Side-chain changes in a minibinder against a DUF2529 protein

The target was a DUF2529 domain-containing protein from Bacillaceae.

Target sequence: MFKIFSTQLNGYFTRISQNEEANIEDSARLLAQAMIGDGTIYLHGTKEMEGVVCEALYGAEPLKNAKRLFEGEAKANVTSADRVLLISRSSTDEEIISLAKNFQEEGNFIVGISALQEGEQSLEQFTDVHIDTKLLKALIPDDDGSRYGFPSLMIALFAYHNLKFTIDEIMNEYE

Starting binder sequence: GITREELIDLLLEVINKLHETENVQAAIDGLDALFGEYNANDAQAAAYAKTRALLVKYKAEGDYEDGADALSDIVAFLMR

Co-folded model of the target and the binder:
Amino acid sequence: MFKIFSTQLNGYFTRISQNEEANIEDSARLLAQAMIGDGTIYLHGTKEMEGVVCEALYGAEPLKNAKRLFEGEAKANVTSADRVLLISRSSTDEEIISLAKNFQEEGNFIVGISALQEGEQSLEQFTDVHIDTKLLKALIPDDDGSRYGFPSLMIALFAYHNLKFTIDEIMNEYE
Amino acid sequence: GITREELIDLLLEVINKLHETENVQAAIDGLDALFGEYNANDAQAAAYAKTRALLVKYKAEGDYEDGADALSDIVAFLMR
Repeated sequence: MFKIFSTQLNGYFTRISQNEEANIEDSARLLAQAMIGDGTIYLHGTKEMEGVVCEALYGAEPLKNAKRLFEGEAKANVTSADRVLLISRSSTDEEIISLAKNFQEEGNFIVGISALQEGEQSLEQFTDVHIDTKLLKALIPDDDGSRYGFPSLMIALFAYHNLKFTIDEIMNEYE
Repeated sequence: GITREELIDLLLEVINKLHETENVQAAIDGLDALFGEYNANDAQAAAYAKTRALLVKYKAEGDYEDGADALSDIVAFLMR
């Protein structure tokens, strides 16, 4: 099963590299504006997408100017100098949609990362730029016809790293 | 002919190409070519026919993601 998982996972990385390049560039330019303006990039990930926030804050190469959107239950006061990065497994995540709608109503700038899924409301409808992680089904067939192996966080981290690399490139060229 | 292990590895390459090109017809052609070289038993031939029918459906729907999943199903079957 390692070969099936690796093959399918690599397929998602390939598709993101090919199909999300423009969205990653646009997202990076938007988030870099917080760095240029001495603002903050506020991050929030629902469920396992907290792993992306941990990578950004505590990884070997932390995202400059990054903070958690929430400290406990207290939501940060997001200003016009700040940018918001919202991450969810599915674009139909109700919590992440509610946050995006509130920030949009306040005139804040929002980048979303999630797998685009059809629904009444979807995250990309309420963000300025959205990066599609694309995974909607488990990758590994089980003996009983079911499927397992849903590496949403691995794929979101791949998207995040490419976003970080692009932000860094923009900041190096800015100066 | 090709061995079962060779068929498995080549089908994984068909899956990779499907993700890269989003071309379901090319995946059908690849599946057909491989099963033309492989001496399938009855269960394997049934799995091939099922997979092929699904790929034809997903081609009509433009759904290469479900096509990749269908191909992974027959790979898993062959590994058993």

All complexes described here were modelled, and the binding outcomes were predicted from them rather than measured.

The first candidate carried L12F/E22M/A76L. In the starting binder, Leu12 lay against target Lys3, Ile4 and Thr7, Glu22 hydrogen-bonded to target Asn19, and Ala76 met target Pro141. Predicted affinity fell, so the starting design remained the parent. Phe12 kept the same partners and Leu76 added target Ile4, but the Asn19 bond disappeared and binder His19 and Glu20 lost packing. The larger side chains may have shifted the binder.

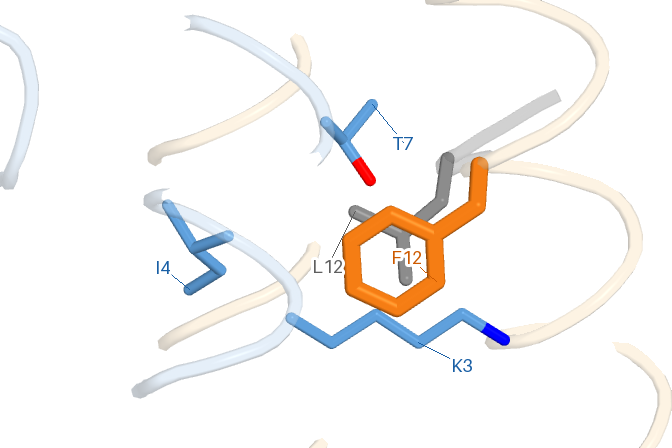
L12F beside target Lys3, Ile4 and Thr7, with the old side chain gray, the new one orange and target residues blue. Here and below, any dashes link polar atoms that lie close in one sampled model; the text counts only contacts that most of the models share.

D9E/D66E lengthened two binder aspartates that formed salt bridges with target Lys3 and Lys137, respectively. Predicted affinity was essentially unchanged, and the parent was kept. Both bridges survived, suggesting that charge mattered more than length here.

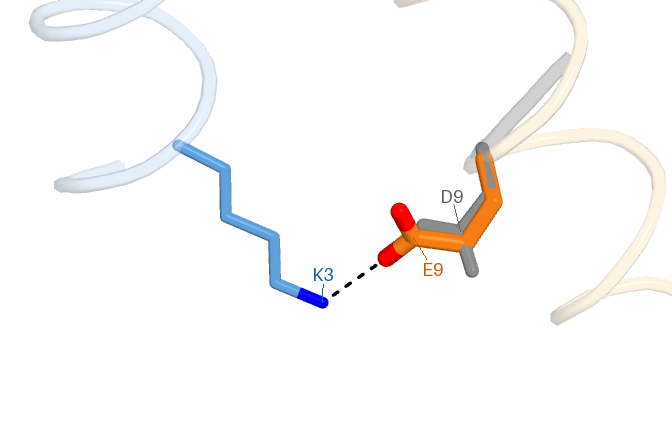
D9E beside target Lys3.

D9T/L12A/N16A/A68M replaced the binder's Asp9 and Leu12, both partners of target Lys3, along with Asn16, which grazed target Thr7 and Asn10, and Ala68, near target Gln8. Predicted affinity decreased sharply. No reliable complex emerged, although losing a salt bridge and much of the leucine's hydrophobic surface was a plausible cause.

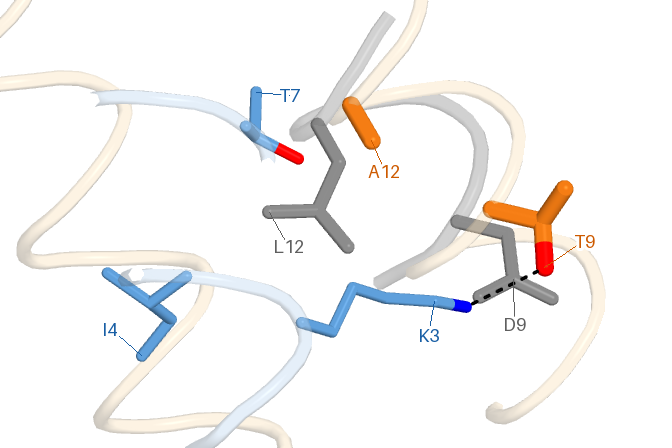
L12A and D9T with target Lys3, Ile4 and Thr7.

L12V/R80Y altered the same leucine and the binder's terminal Arg80, which formed a salt bridge with target Asp143. The pair was expected to reduce affinity greatly. The binder could not be placed with confidence; valine may have been too short, and tyrosine lacked the positive charge.

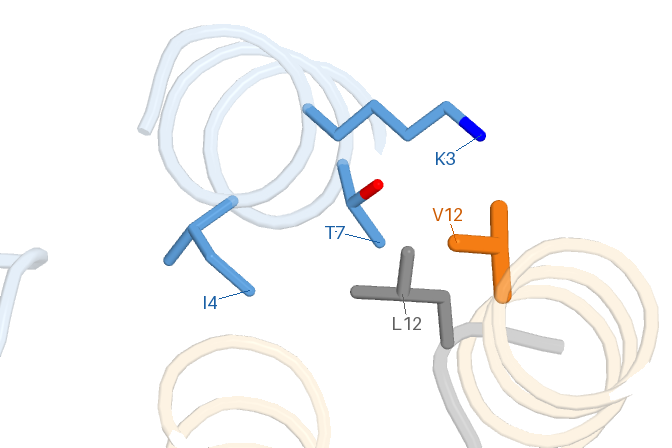
L12V facing target Lys3, Ile4 and Thr7.

Next came E20R/D69G. Binder Glu20 had rested on target Thr14, while Asp69 hydrogen-bonded to target Gln8 and paired with target Lys137 and Arg147. Predicted affinity fell, and the binding geometry was uncertain. Glycine could supply none of the carboxylate's interactions and may also have loosened the fourth helix.

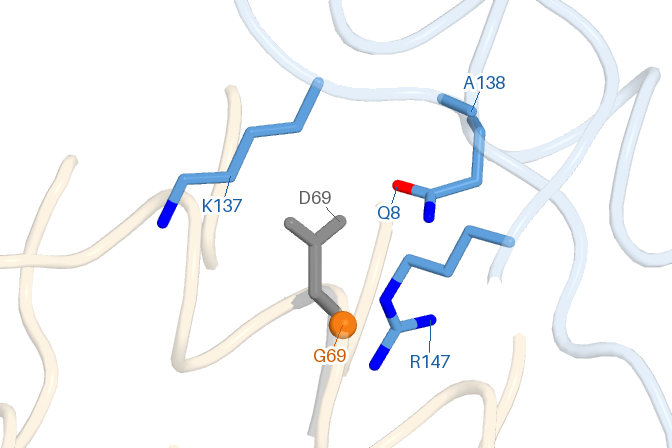
D69G with target Gln8, Lys137, Ala138 and Arg147.

E20D/E65K/D66E/A76K changed binder residues that contacted target Thr14, Arg15, Lys137 and Pro141, respectively. A large decrease in predicted affinity followed, with no dependable model of the contacts. Lys65 might have repelled target Arg15, and Lys76 might have fitted poorly against the nonpolar proline, but neither was tested alone.

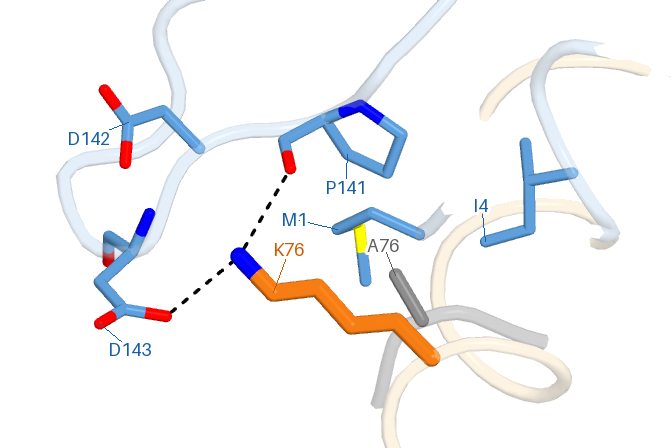
A76K among target Met1, Ile4, Pro141, Asp142 and Asp143.

H19W/S72A replaced a histidine that hydrogen-bonded to target Gln8 and lay over Gly11, Tyr12 and Arg15, and a serine bonded to target Arg147. Predicted affinity rose, and this candidate became the parent. Trp19 retained the histidine's contacts and added packing against Gln8, whereas Ala72 only brushed the target. Binder Glu20 traded target Thr14 for a backbone hydrogen bond to Gln18, and binder Glu22 lost its bond to Asn19. The broad indole may have better filled the space over the target's glycine, though either change could have contributed.

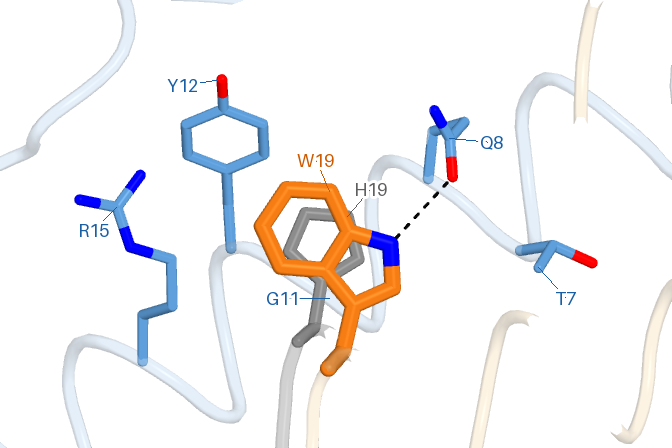
H19W with target Thr7, Gln8, Gly11, Tyr12 and Arg15.

I15A/R80V shortened the binder side chains that met target Thr7 and Asp143. Predicted affinity fell steeply. Ala15 scarcely reached the target, Val80 made no lasting contact, and binder Tyr64 and Met79 lost packing against target Arg15 and Lys3. Removing both hydrophobic contact and a salt bridge probably explained the decline.

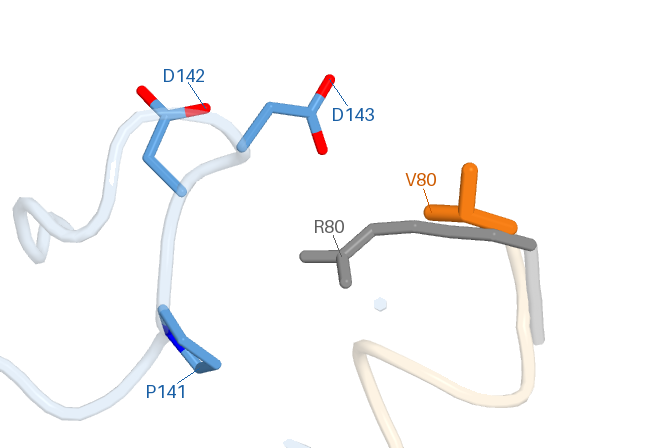
R80V near target Pro141, Asp142 and Asp143.

N16Y/D69Q exchanged the binder's lightly engaged Asn16 and the aspartate between target Lys137 and Arg147. These changes were expected to reduce affinity. Tyr16 gained contacts with target Asn10 and Thr14, and Gln69 hydrogen-bonded to target Gln8, Arg147 and the Ala138 backbone. The neutral contacts apparently did not compensate for the lost salt bridges.

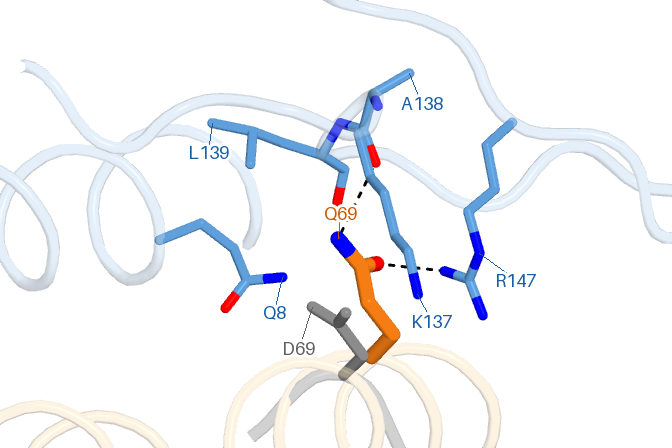
D69Q with target Gln8, Lys137, Ala138, Leu139 and Arg147.

N16R/A68S involved two binder residues with only glancing contacts, Asn16 at target Thr7 and Asn10, and Ala68 at target Gln8. Predicted affinity increased, and both changes were carried forward. Ser68 formed a hydrogen bond to Gln8 while Arg16 remained marginal, making the new hydroxyl the likelier, though unproven, contributor.

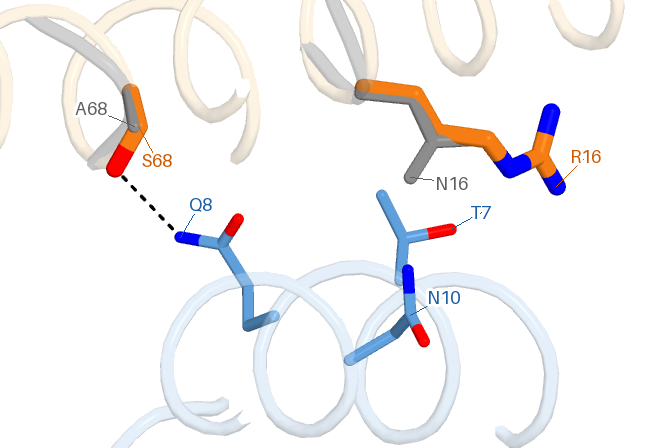
N16R and A68S with target Thr7, Gln8 and Asn10.

In E22Q/K57S/G67A, binder Glu22 had skimmed target Gln18 and Asn19, and the other two residues had no persistent target contact. Predicted affinity rose, giving a new parent. Gln22 restored the hydrogen bond to Asn19, and binder Glu65 switched its salt bridge from target Arg15 to Lys134. The amide may have helped, as may helix stabilization by Ala67.

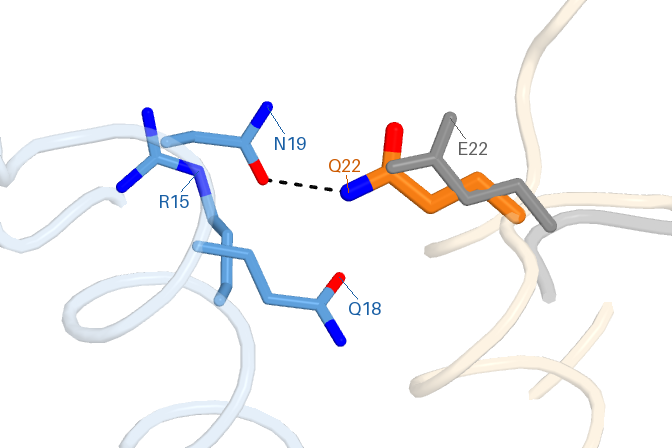
E22Q beside target Arg15, Gln18 and Asn19.

T3S/N41S/E65F/V75I changed two binder loop residues outside the interface, together with Glu65, paired with target Lys134, and Val75, against target Ile4. The combination was expected to enhance affinity and became the parent. Phe65 nestled against target Tyr12, Arg15 and Lys134, while Ile75 kept the Ile4 contact. An aromatic ring plausibly suited the tyrosine and the aliphatic stems of the basic residues, although its effect was not isolated.

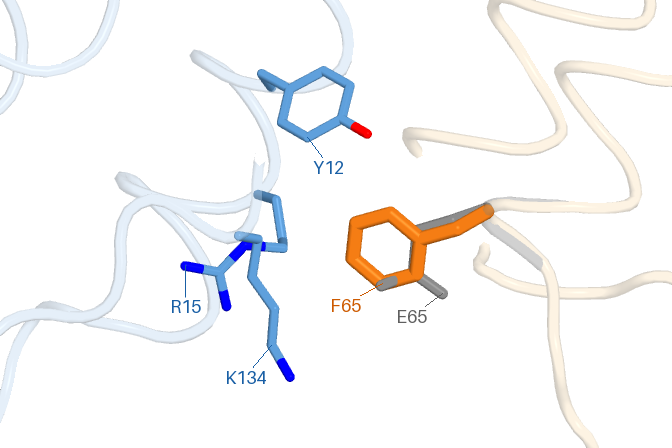
E65F with target Tyr12, Arg15 and Lys134.

F65E/A72Q returned that phenylalanine to glutamate and enlarged binder Ala72, which lightly touched target Ile4, Gln8, Pro141 and Arg147. Predicted affinity decreased greatly, and no trustworthy arrangement was found. Loss of the ring, crowding by glutamine, or both could have been responsible.

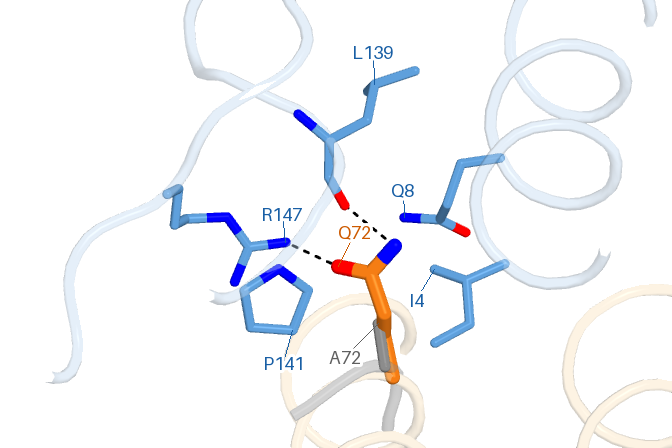
A72Q among target Ile4, Gln8, Leu139, Pro141 and Arg147.

F65G/R80N replaced the ring lying against target Tyr12, Arg15 and Lys134, and the arginine that engaged target Asp143 and the Asp142 backbone. There was a large fall in predicted affinity. Gly65 had no stable partner, and Asn80 made only a hydrogen bond to Asp143, suggesting that both sites had been weakened.

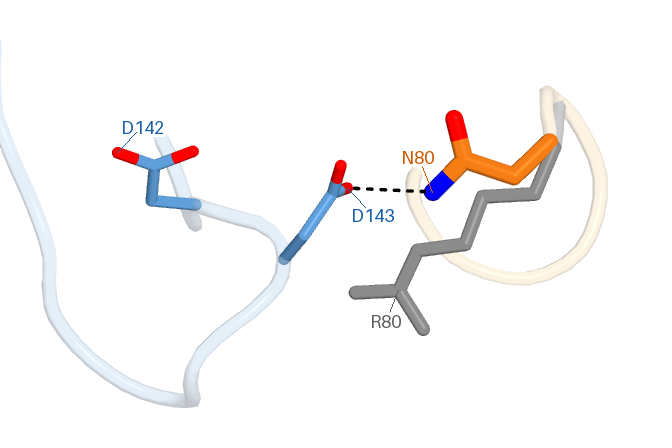
R80N beside target Asp142 and Asp143.

I15M/E20I/Y64N/F65A altered the binder's partners for target Thr7 and Gln18, a tyrosine loosely adjoining target Arg15 and Asn19, and the same phenylalanine. The set was expected to reduce affinity substantially. Met15 and Ile20 preserved their contacts, but Ala65 hardly reached target Tyr12 and Arg15, and binder Trp19 lost its bond to target Gln8. Diminished aromatic packing was probably part of the cause.

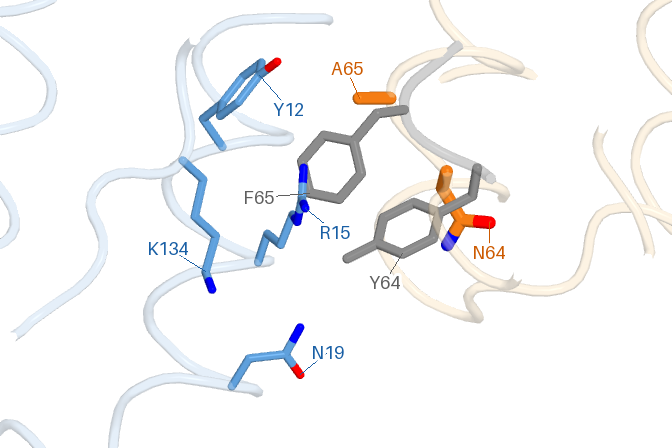
F65A and Y64N with target Tyr12, Arg15, Asn19 and Lys134.

R16H/E20D/A72L changed binder Arg16, near target Thr7, Glu20, bonded through its backbone to target Gln18, and the lightly contacting Ala72. Predicted affinity fell markedly. Positions 16 and 20 behaved much as before, while Leu72 pressed against target Ile4, Gln8 and Pro141. Despite some gains elsewhere, binder Asp66, Asp69 and Asp73 lost contacts with target Lys137, Gln8 and Pro141, respectively, as though the leucine had displaced its neighbours.

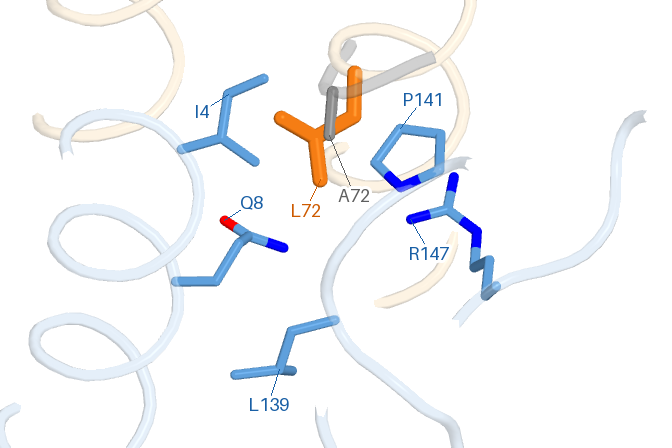
A72L among target Ile4, Gln8, Leu139, Pro141 and Arg147.

L12K/F65S substituted the leucine against target Lys3, Ile4 and Thr7 and the phenylalanine against target Tyr12, Arg15 and Lys134. Predicted affinity decreased sharply, and the binder's position was unresolved. Both hydrophobic contacts were presumably compromised, and the new lysine may have been repelled by target Lys3.

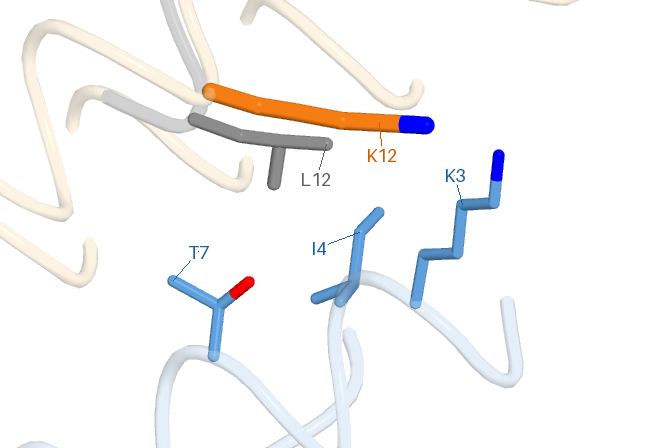
L12K facing target Lys3, Ile4 and Thr7.

The best design was therefore the twelfth candidate, which had accumulated T3S/N16R/H19W/E22Q/N41S/K57S/E65F/G67A/A68S/S72A/V75I. Its predicted affinity was far above that of the starting binder, and its interface was modelled with confidence.

Final binder sequence: GISREELIDLLLEVIRKLWETQNVQAAIDGLDALFGEYNASDAQAAAYAKTRALLVSYKAEGDYFDASDALADIIAFLMR

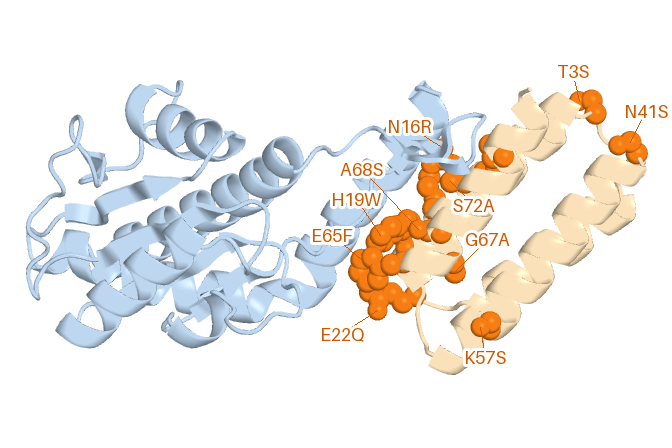
The final complex, with the target pale blue, the binder pale orange and side chains that differ from the start as orange spheres.

Overall, the predictions favored three hydrophobic anchors on the binder's first and fourth helices: Leu12 against target Lys3, Ile4 and Thr7, Trp19 over target Gly11, Tyr12 and Arg15, and Phe65 against target Tyr12, Arg15 and Lys134. Binder Ile15, Ile75, Ala76 and Met79 completed the nonpolar surface. The favored designs also offered acids at binder positions 9, 66, 69 and 73 for target Lys3, Lys137 and Arg147, Arg80 for target Asp143, and neutral hydrogen-bonding groups at 68 and 22 for target Gln8 and Asn19.

Because changes always came in groups, these preferences remained inferences. Within that limit, the predictions favored keeping position 72 small, and avoiding shorter or charged residues at 12, loss of the ring at 65, and loss of charge at 69 or 80.